# Editing a nanobody against a Fokinia ATP synthase subunit

The target was the putative ATP synthase subunit epsilon from Fokinia.

Target sequence: MRIYISSPHGKIAECTASKVSFASLNGAMEIMDNHENFIAPLVNTNLTVARTDTSDVIAFDVTSGAIKMDNGECLILLELYKTSDSNY

Starting nanobody, numbered sequentially along the chain: QVQLVESGGGSVQAGGSLRLSCAASGYTSSIFLVGWFRQAPGKEREGVAALNTDDGKTYYADSVKGRFTVSLDNAKNTVYLQMNSLKPEDTALYYCAAYSAEKDEDGRFHLNTYWGQGTQVTVSA

A model of the two together, with the target as the first chain:
Amino acid sequence: MRIYISSPHGKIAECTASKVSFASLNGAMEIMDNHENFIAPLVNTNLTVARTDTSDVIAFDVTSGAIKMDNGECLILLELYKTSDSNY
Amino acid sequence: QVQLVESGGGSVQAGGSLRLSCAASGYTSSIFLVGWFRQAPGKEREGVAALNTDDGKTYYADSVKGRFTVSLDNAKNTVYLQMNSLKPEDTALYYCAAYSAEKDEDGRFHLNTYWGQGTQVTVSA
């Protein structure tokens, strides 16, 4: 699935991923290709993106943001966050 | 461009109620989620409630479930936060935020977040 990640300072990443993992206010979620459309806030969660264009995993400690699945495209807005180092 | 203006903050005793308003103006058709956040002095900003503008689904932090209700008036482009059974720990600066997504001519998404200026809520013991 195609991933768009942005912050108030601009685009962070645009990539292809097999999986996005995070916790919403309603519980933990894991987004894969055939996931139905949804919208959720990101609140005090670790968000990970398993890239398919490389073997890398990118991770964020997100204080606030939003995520939207829009017809096979995953849109991630990170308003307040830190890159997670490590955690591999 | 989207502009957000909060109102309805004030001082109230514990157990009281307030209703916050977040009026949106400008190009609001690209907004997909509106949220309420709060920040107490010396703390990180935290999410309180959110509303999906497509289907009306609502989200609440555990600390406010059953006490706070978020709602939308589409005719007024206004999101409300009804706060009941207020506690001193609800004292904070409350912000609304709107998340937008638009496709450009090339079919690529552009993502934006808009914030209001905040409105103070103070709950006395």

All structures and binding outcomes here came from computation, and none was measured.

## Design 1: K103→Y and L111→E

All told, the variant with K103→Y and L111→E was predicted to bind far more weakly than the starting nanobody, which remained the reference. In the binder's CDR3, K103 had formed a salt bridge with target E73, while L111 lay against target Y4, S6, L75 and L77. The variant could not be placed reliably on the target. Removing a charge pair and pushing a carboxylate into a largely nonpolar patch could each have contributed.

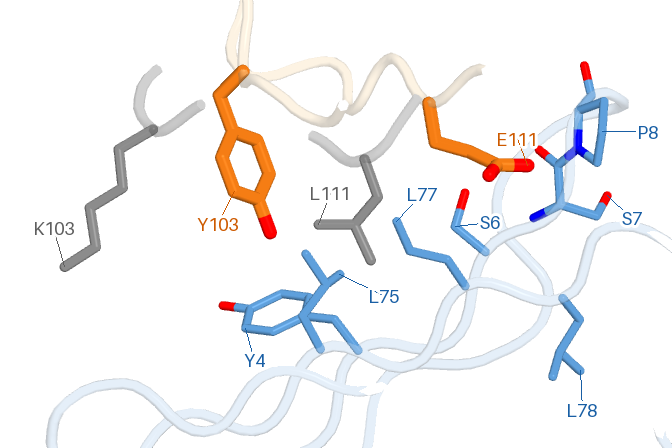
L111→E and K103→Y near target Y4, S6, L75 and L77, with old side chains gray, new ones orange and target residues blue. The close-ups each come from a single predicted structure, whose polar contacts are dashed; the text follows the consensus of the predictions, so the two can differ.

## Design 2: F109→R

After F109→R, the binder showed a loss in predicted affinity relative to the reference. F109, in CDR3, had rested against target Y4, D70, E73 and L75. Arginine still reached Y4 and L75, made a backbone hydrogen bond with Y4, and formed salt bridges with D70 and E73. However, binder K103 lost its bridge to E73, and binder F37 left target S64. The arginine may have competed with a charge pair already in place.

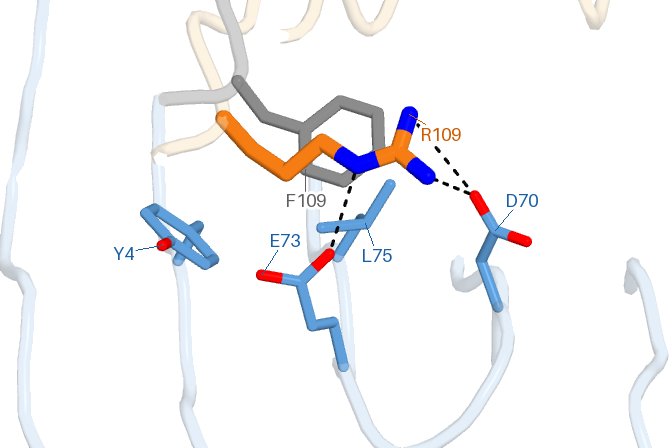
F109→R beside target Y4, D70, E73 and L75.

## Design 3: S100→L

As a result of S100→L, predicted affinity decreased. This CDR3 serine had only grazed target L77, and the leucine variant gave no dependable model of the complex. The larger side chain may have disturbed the loop, but the contacts offered no explanation.

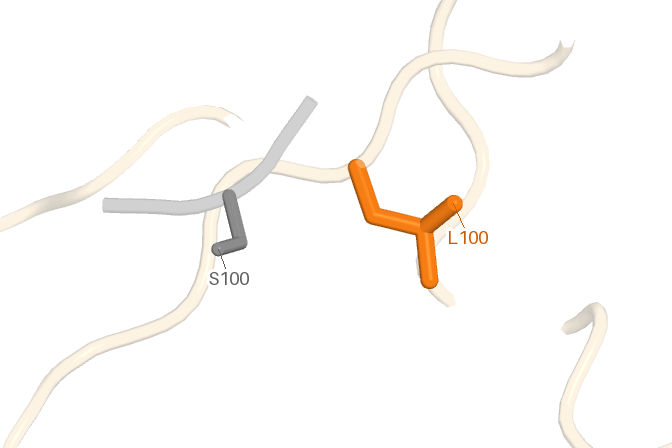
S100→L, with no target residue close enough to be drawn.

## Design 4: L111→I and N112→D

All told, the variant with L111→I and N112→D was predicted to bind more weakly than the reference. Isoleucine kept target S6, L75 and L77 but lost Y4, perhaps because its branch lies closer to the backbone. Binder position 112 only brushed L77 with either side chain. Elsewhere, binder Y59 gained target A40 and binder F32 lost L77. Neither edit could be blamed alone.

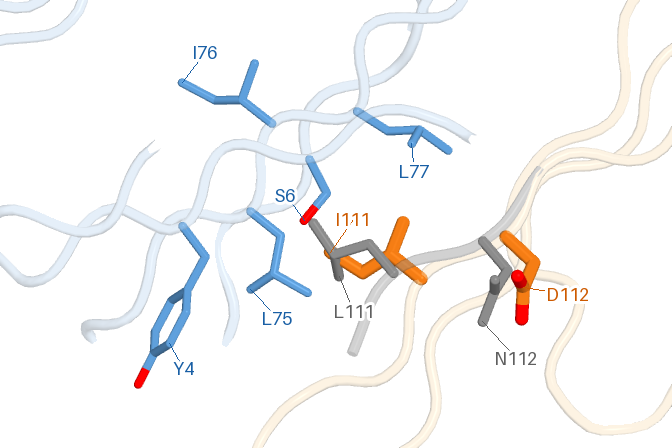
L111→I and N112→D near target Y4, S6, L75, I76 and L77.

## Design 5: D54→W and G107→V

After D54→W and G107→V, the binder showed a large loss in predicted affinity. D54, in CDR2, had lain at the fringe of target I39 and K68, and G107, in CDR3, had skimmed target Y4. No reliable complex emerged. Tryptophan may have been too bulky, or valine may have prevented a backbone shape that glycine allowed.

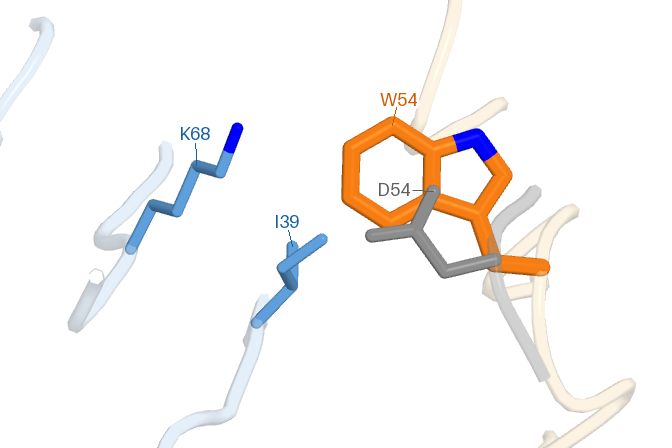
D54→W near target I39 and K68.

## Design 6: R108→Y

As a result of R108→Y, predicted affinity decreased. R108, in CDR3, had made a salt bridge with target E14, although it also sat near the like charge of target R2. Tyrosine found no stable contact. Binder F37 shifted from target S64 to V43, binder F32 lost target L77, and the bridge from binder K103 to target E73 disappeared. The arginine seemed to have helped position the loop despite the nearby repulsion.

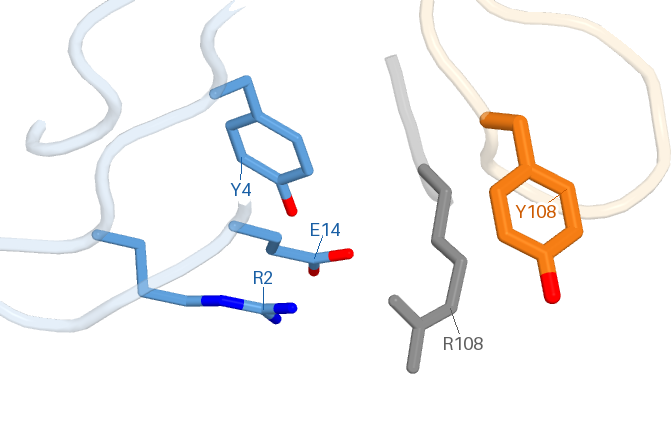
R108→Y near target R2, Y4 and E14.

## Design 7: F109→N

All told, the F109→N variant was predicted to bind about as well as the reference, and the edit was not kept. Asparagine retained target Y4 and L75 but no longer reached D70 or E73. Binder Y59 picked up target A40, while binder F32 lost L77. Evidently the phenyl ring was dispensable when a smaller, neutral side chain still met Y4 and L75.

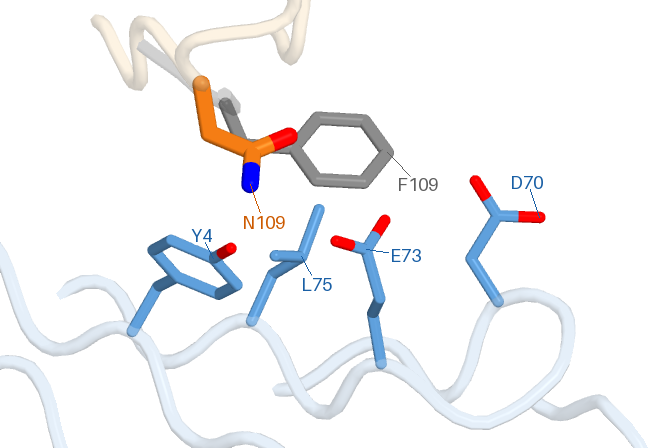
F109→N beside target Y4, D70, E73 and L75.

## Design 8: Y99→I

After Y99→I, the binder showed a large loss in predicted affinity. Y99, in CDR3, had covered target G65, A66 and L77, and without it the binder could not be positioned with confidence. Glycine and alanine leave a strand's surface low and open, which probably suited a flat ring better than a short, branched side chain.

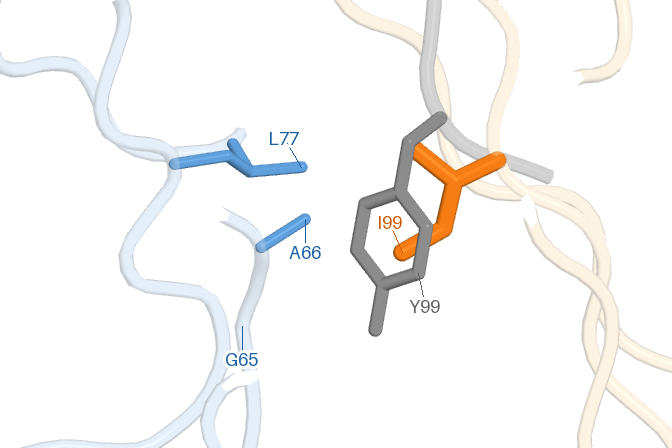
Y99→I near target G65, A66 and L77.

## Design 9: Y99→P

As a result of Y99→P, predicted affinity decreased. Again there was no trustworthy model of the complex. Proline removed the ring that had covered target G65, A66 and L77, and it also constrains the backbone. The contacts did not explain why this loss was smaller than with isoleucine.

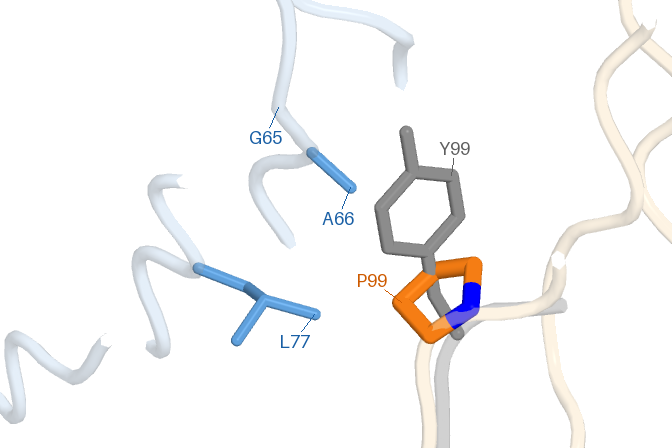
Y99→P near target G65, A66 and L77.

## Design 10: A50→W

All told, the A50→W variant was predicted to bind far more strongly, and it became the reference. Alanine, at the start of CDR2, had reached only target P41. Tryptophan kept that contact and extended to L25, in a target loop, and V43, in a strand. Its broad ring apparently filled vacant space over a nonpolar patch, at no cost to the other contacts.

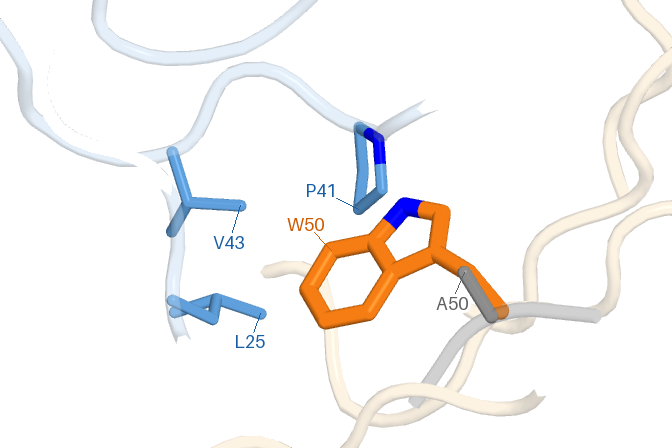
A50→W beside target L25, P41 and V43.

## Design 11: R108→H and F109→G

After R108→H and F109→G, the binder showed a loss in predicted affinity relative to the new reference. Histidine escaped the arginine's repulsion from target R2 and K11, but gave up the salt bridge with E14. Glycine kept only a faint touch on target Y4 and L75.

Binder Y59, A101 and H110 gained target N26, K68 and Y4, respectively, while binder Y99, K103 and L111 lost target G65, E73 and Y4. Removing both long side chains seemed to have resettled CDR3 less favorably.

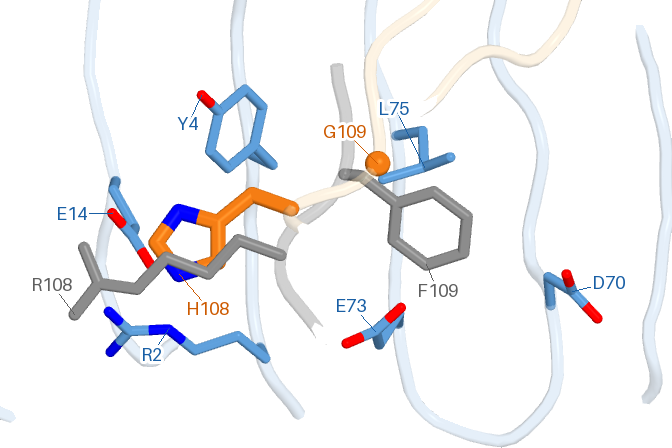
F109→G and R108→H near target R2, Y4, E14, D70, E73 and L75.

## Design 12: N52→Y

As a result of N52→Y, predicted affinity fell steeply. N52, in CDR2, had sat against target I39, and the tyrosine variant had no dependable placement. Although it lay just two positions from W50, this site seemed to lack the spare room for a ring.

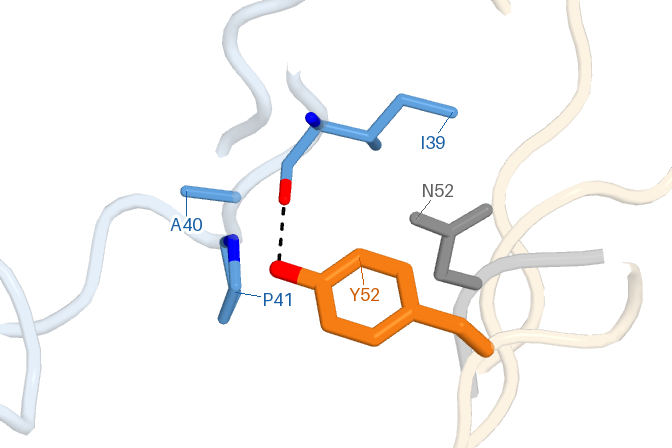
N52→Y near target I39, A40 and P41.

## Design 13: L33→I and L111→I

All told, the variant with L33→I and L111→I was predicted to bind far more weakly. L33, in CDR1, had nestled against target I39, P41 and A66, and L111 against target Y4, S6, L75 and L77. The complex could no longer be modelled reliably. Both edits preserved size and hydrophobicity, suggesting that side-chain shape mattered at one or both sites.

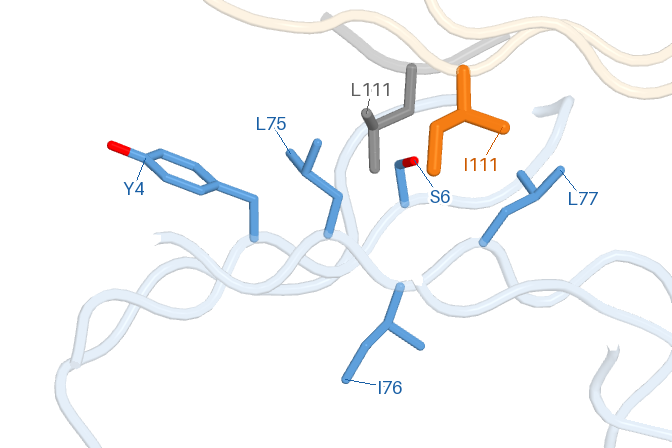
L111→I near target Y4, S6, L75, I76 and L77.

## Design 14: L33→Y

After L33→Y, the binder showed a large loss in predicted affinity. Tyrosine kept target I39, P41 and A66 and added A40. Meanwhile binder F32 lost A66, and binder D54, which rested on I39 in this reference, lost that contact. The ring probably displaced its neighbors, so a residue touching more of the target still gave a poorer overall fit.

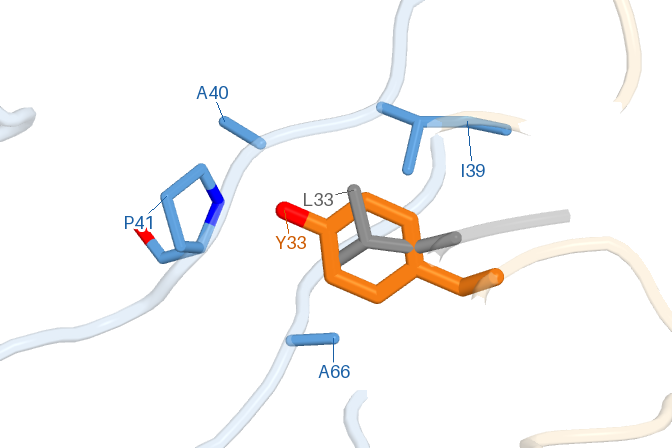
L33→Y beside target I39, A40, P41 and A66.

## Design 15: K103→L and L111→I

As a result of K103→L and L111→I, predicted affinity dropped sharply. Leucine could not replace the salt bridge with target E73 and made no lasting contact. Isoleucine again missed target Y4. Binder Y99 lost target G65 and binder F109 lost D70, although binder Y59 gained N26. The drop exceeded that of design 4, hinting that the lysine mattered, but the accompanying edits and references differed.

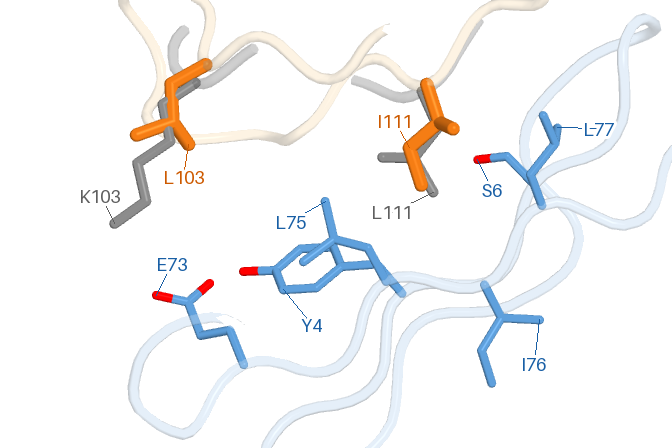
L111→I and K103→L near target Y4, S6, E73, L75, I76 and L77.

## Design 16: F109→W and L111→M

All told, the variant with F109→W and L111→M was predicted to bind more strongly, and it became the reference, with W50 retained. Tryptophan kept target Y4, D70, E73 and L75 and added a hydrogen bond to E73, which phenylalanine could not donate. Methionine held Y4, S6, L75 and L77 and also reached I76, plausibly because its unbranched chain could bend along the strands. The gain belonged to the pair, since neither edit was tried alone.

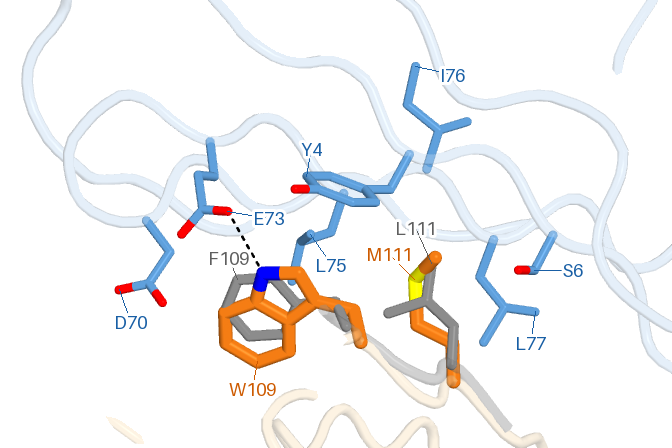
L111→M and F109→W beside target Y4, S6, D70, E73, L75, I76 and L77.

## Design 17: F32→M and N52→F

After F32→M and N52→F, the binder showed a large loss in predicted affinity. F32, in CDR1, had spanned target I39, A66 and K68, whereas methionine kept only I39. Phenylalanine at binder position 52 spread from I39 onto A40 and P41. Binder L33 lost I39 and P41, and binder Y59 lost its hydrogen bond to the I39 backbone, though binder T113 gained target P8. Crowding at position 52 would fit design 12 as well, but the loss of the F32 ring may also have counted.

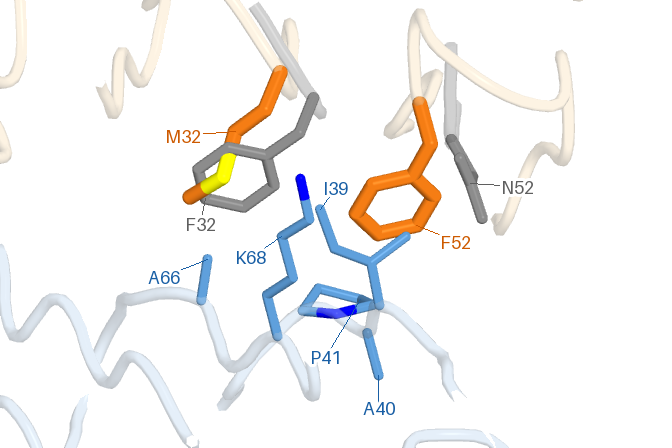
F32→M and N52→F near target I39, A40, P41, A66 and K68.

## Design 18: D54→E and Y99→F

As a result of D54→E and Y99→F, predicted affinity increased, and both edits were kept. Glutamate, one carbon longer than aspartate, stayed against target I39 and formed a salt bridge with K68. Phenylalanine covered target G65, A66 and L77 as tyrosine had, suggesting that the hydroxyl was unnecessary. Binder M111 lost target I76. The new bridge was a plausible source of the gain, though the edits were not separated.

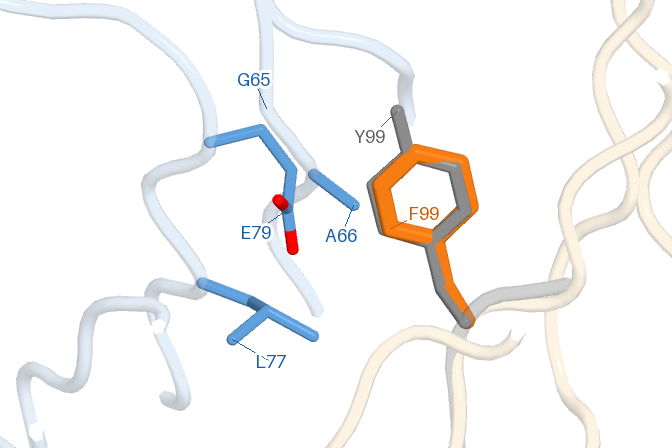
Y99→F near target G65, A66, L77 and E79.

## The overall best design

Design 18 was the best, carrying A50→W, D54→E, Y99→F, F109→W and L111→M. It was predicted to bind far more strongly than the starting nanobody, and its interface was modelled with confidence.

Final sequence: QVQLVESGGGSVQAGGSLRLSCAASGYTSSIFLVGWFRQAPGKEREGVAWLNTEDGKTYYADSVKGRFTVSLDNAKNTVYLQMNSLKPEDTALYYCAAFSAEKDEDGRWHMNTYWGQGTQVTVSA

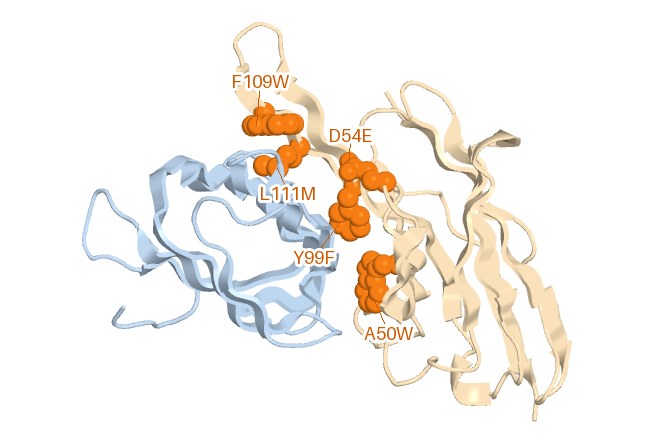
The whole final complex, with the target pale blue, the binder pale orange and the side chains that differ from the start as orange spheres.

## What this target wants from a binder

The predictions favored close, mostly nonpolar coverage of the target's strands. The clearest gain came from tryptophan at binder position 50, over target L25, P41 and V43. Around target I39, they favored keeping binder F32, L33 and the compact N52, along with Y59 and its hydrogen bond to the target backbone.

In CDR3, the predictions favored an aromatic ring at 99 over target G65, A66 and L77. They preferred leucine or methionine at 111, against target Y4, S6, L75 and L77. Binder position 109 was more tolerant: asparagine matched phenylalanine, and tryptophan did better when paired with M111.

Polar contacts completed the best model, with binder E54 meeting target K68, binder K103 and W109 meeting E73, and binder T113 meeting E79. Keeping binder R108 was also favored, although its bridge to E14 was not among the final contacts.

The predictions argued against rings at binder positions 33 and 52, isoleucine or proline at 99, leucine at 100 and arginine at 109. Variants that replaced K103, put isoleucine or glutamate at 111, or added bulk at 54 and 107 also fared worse, though always with paired edits. Added size seemed to pay where it filled empty space and left neighboring contacts intact.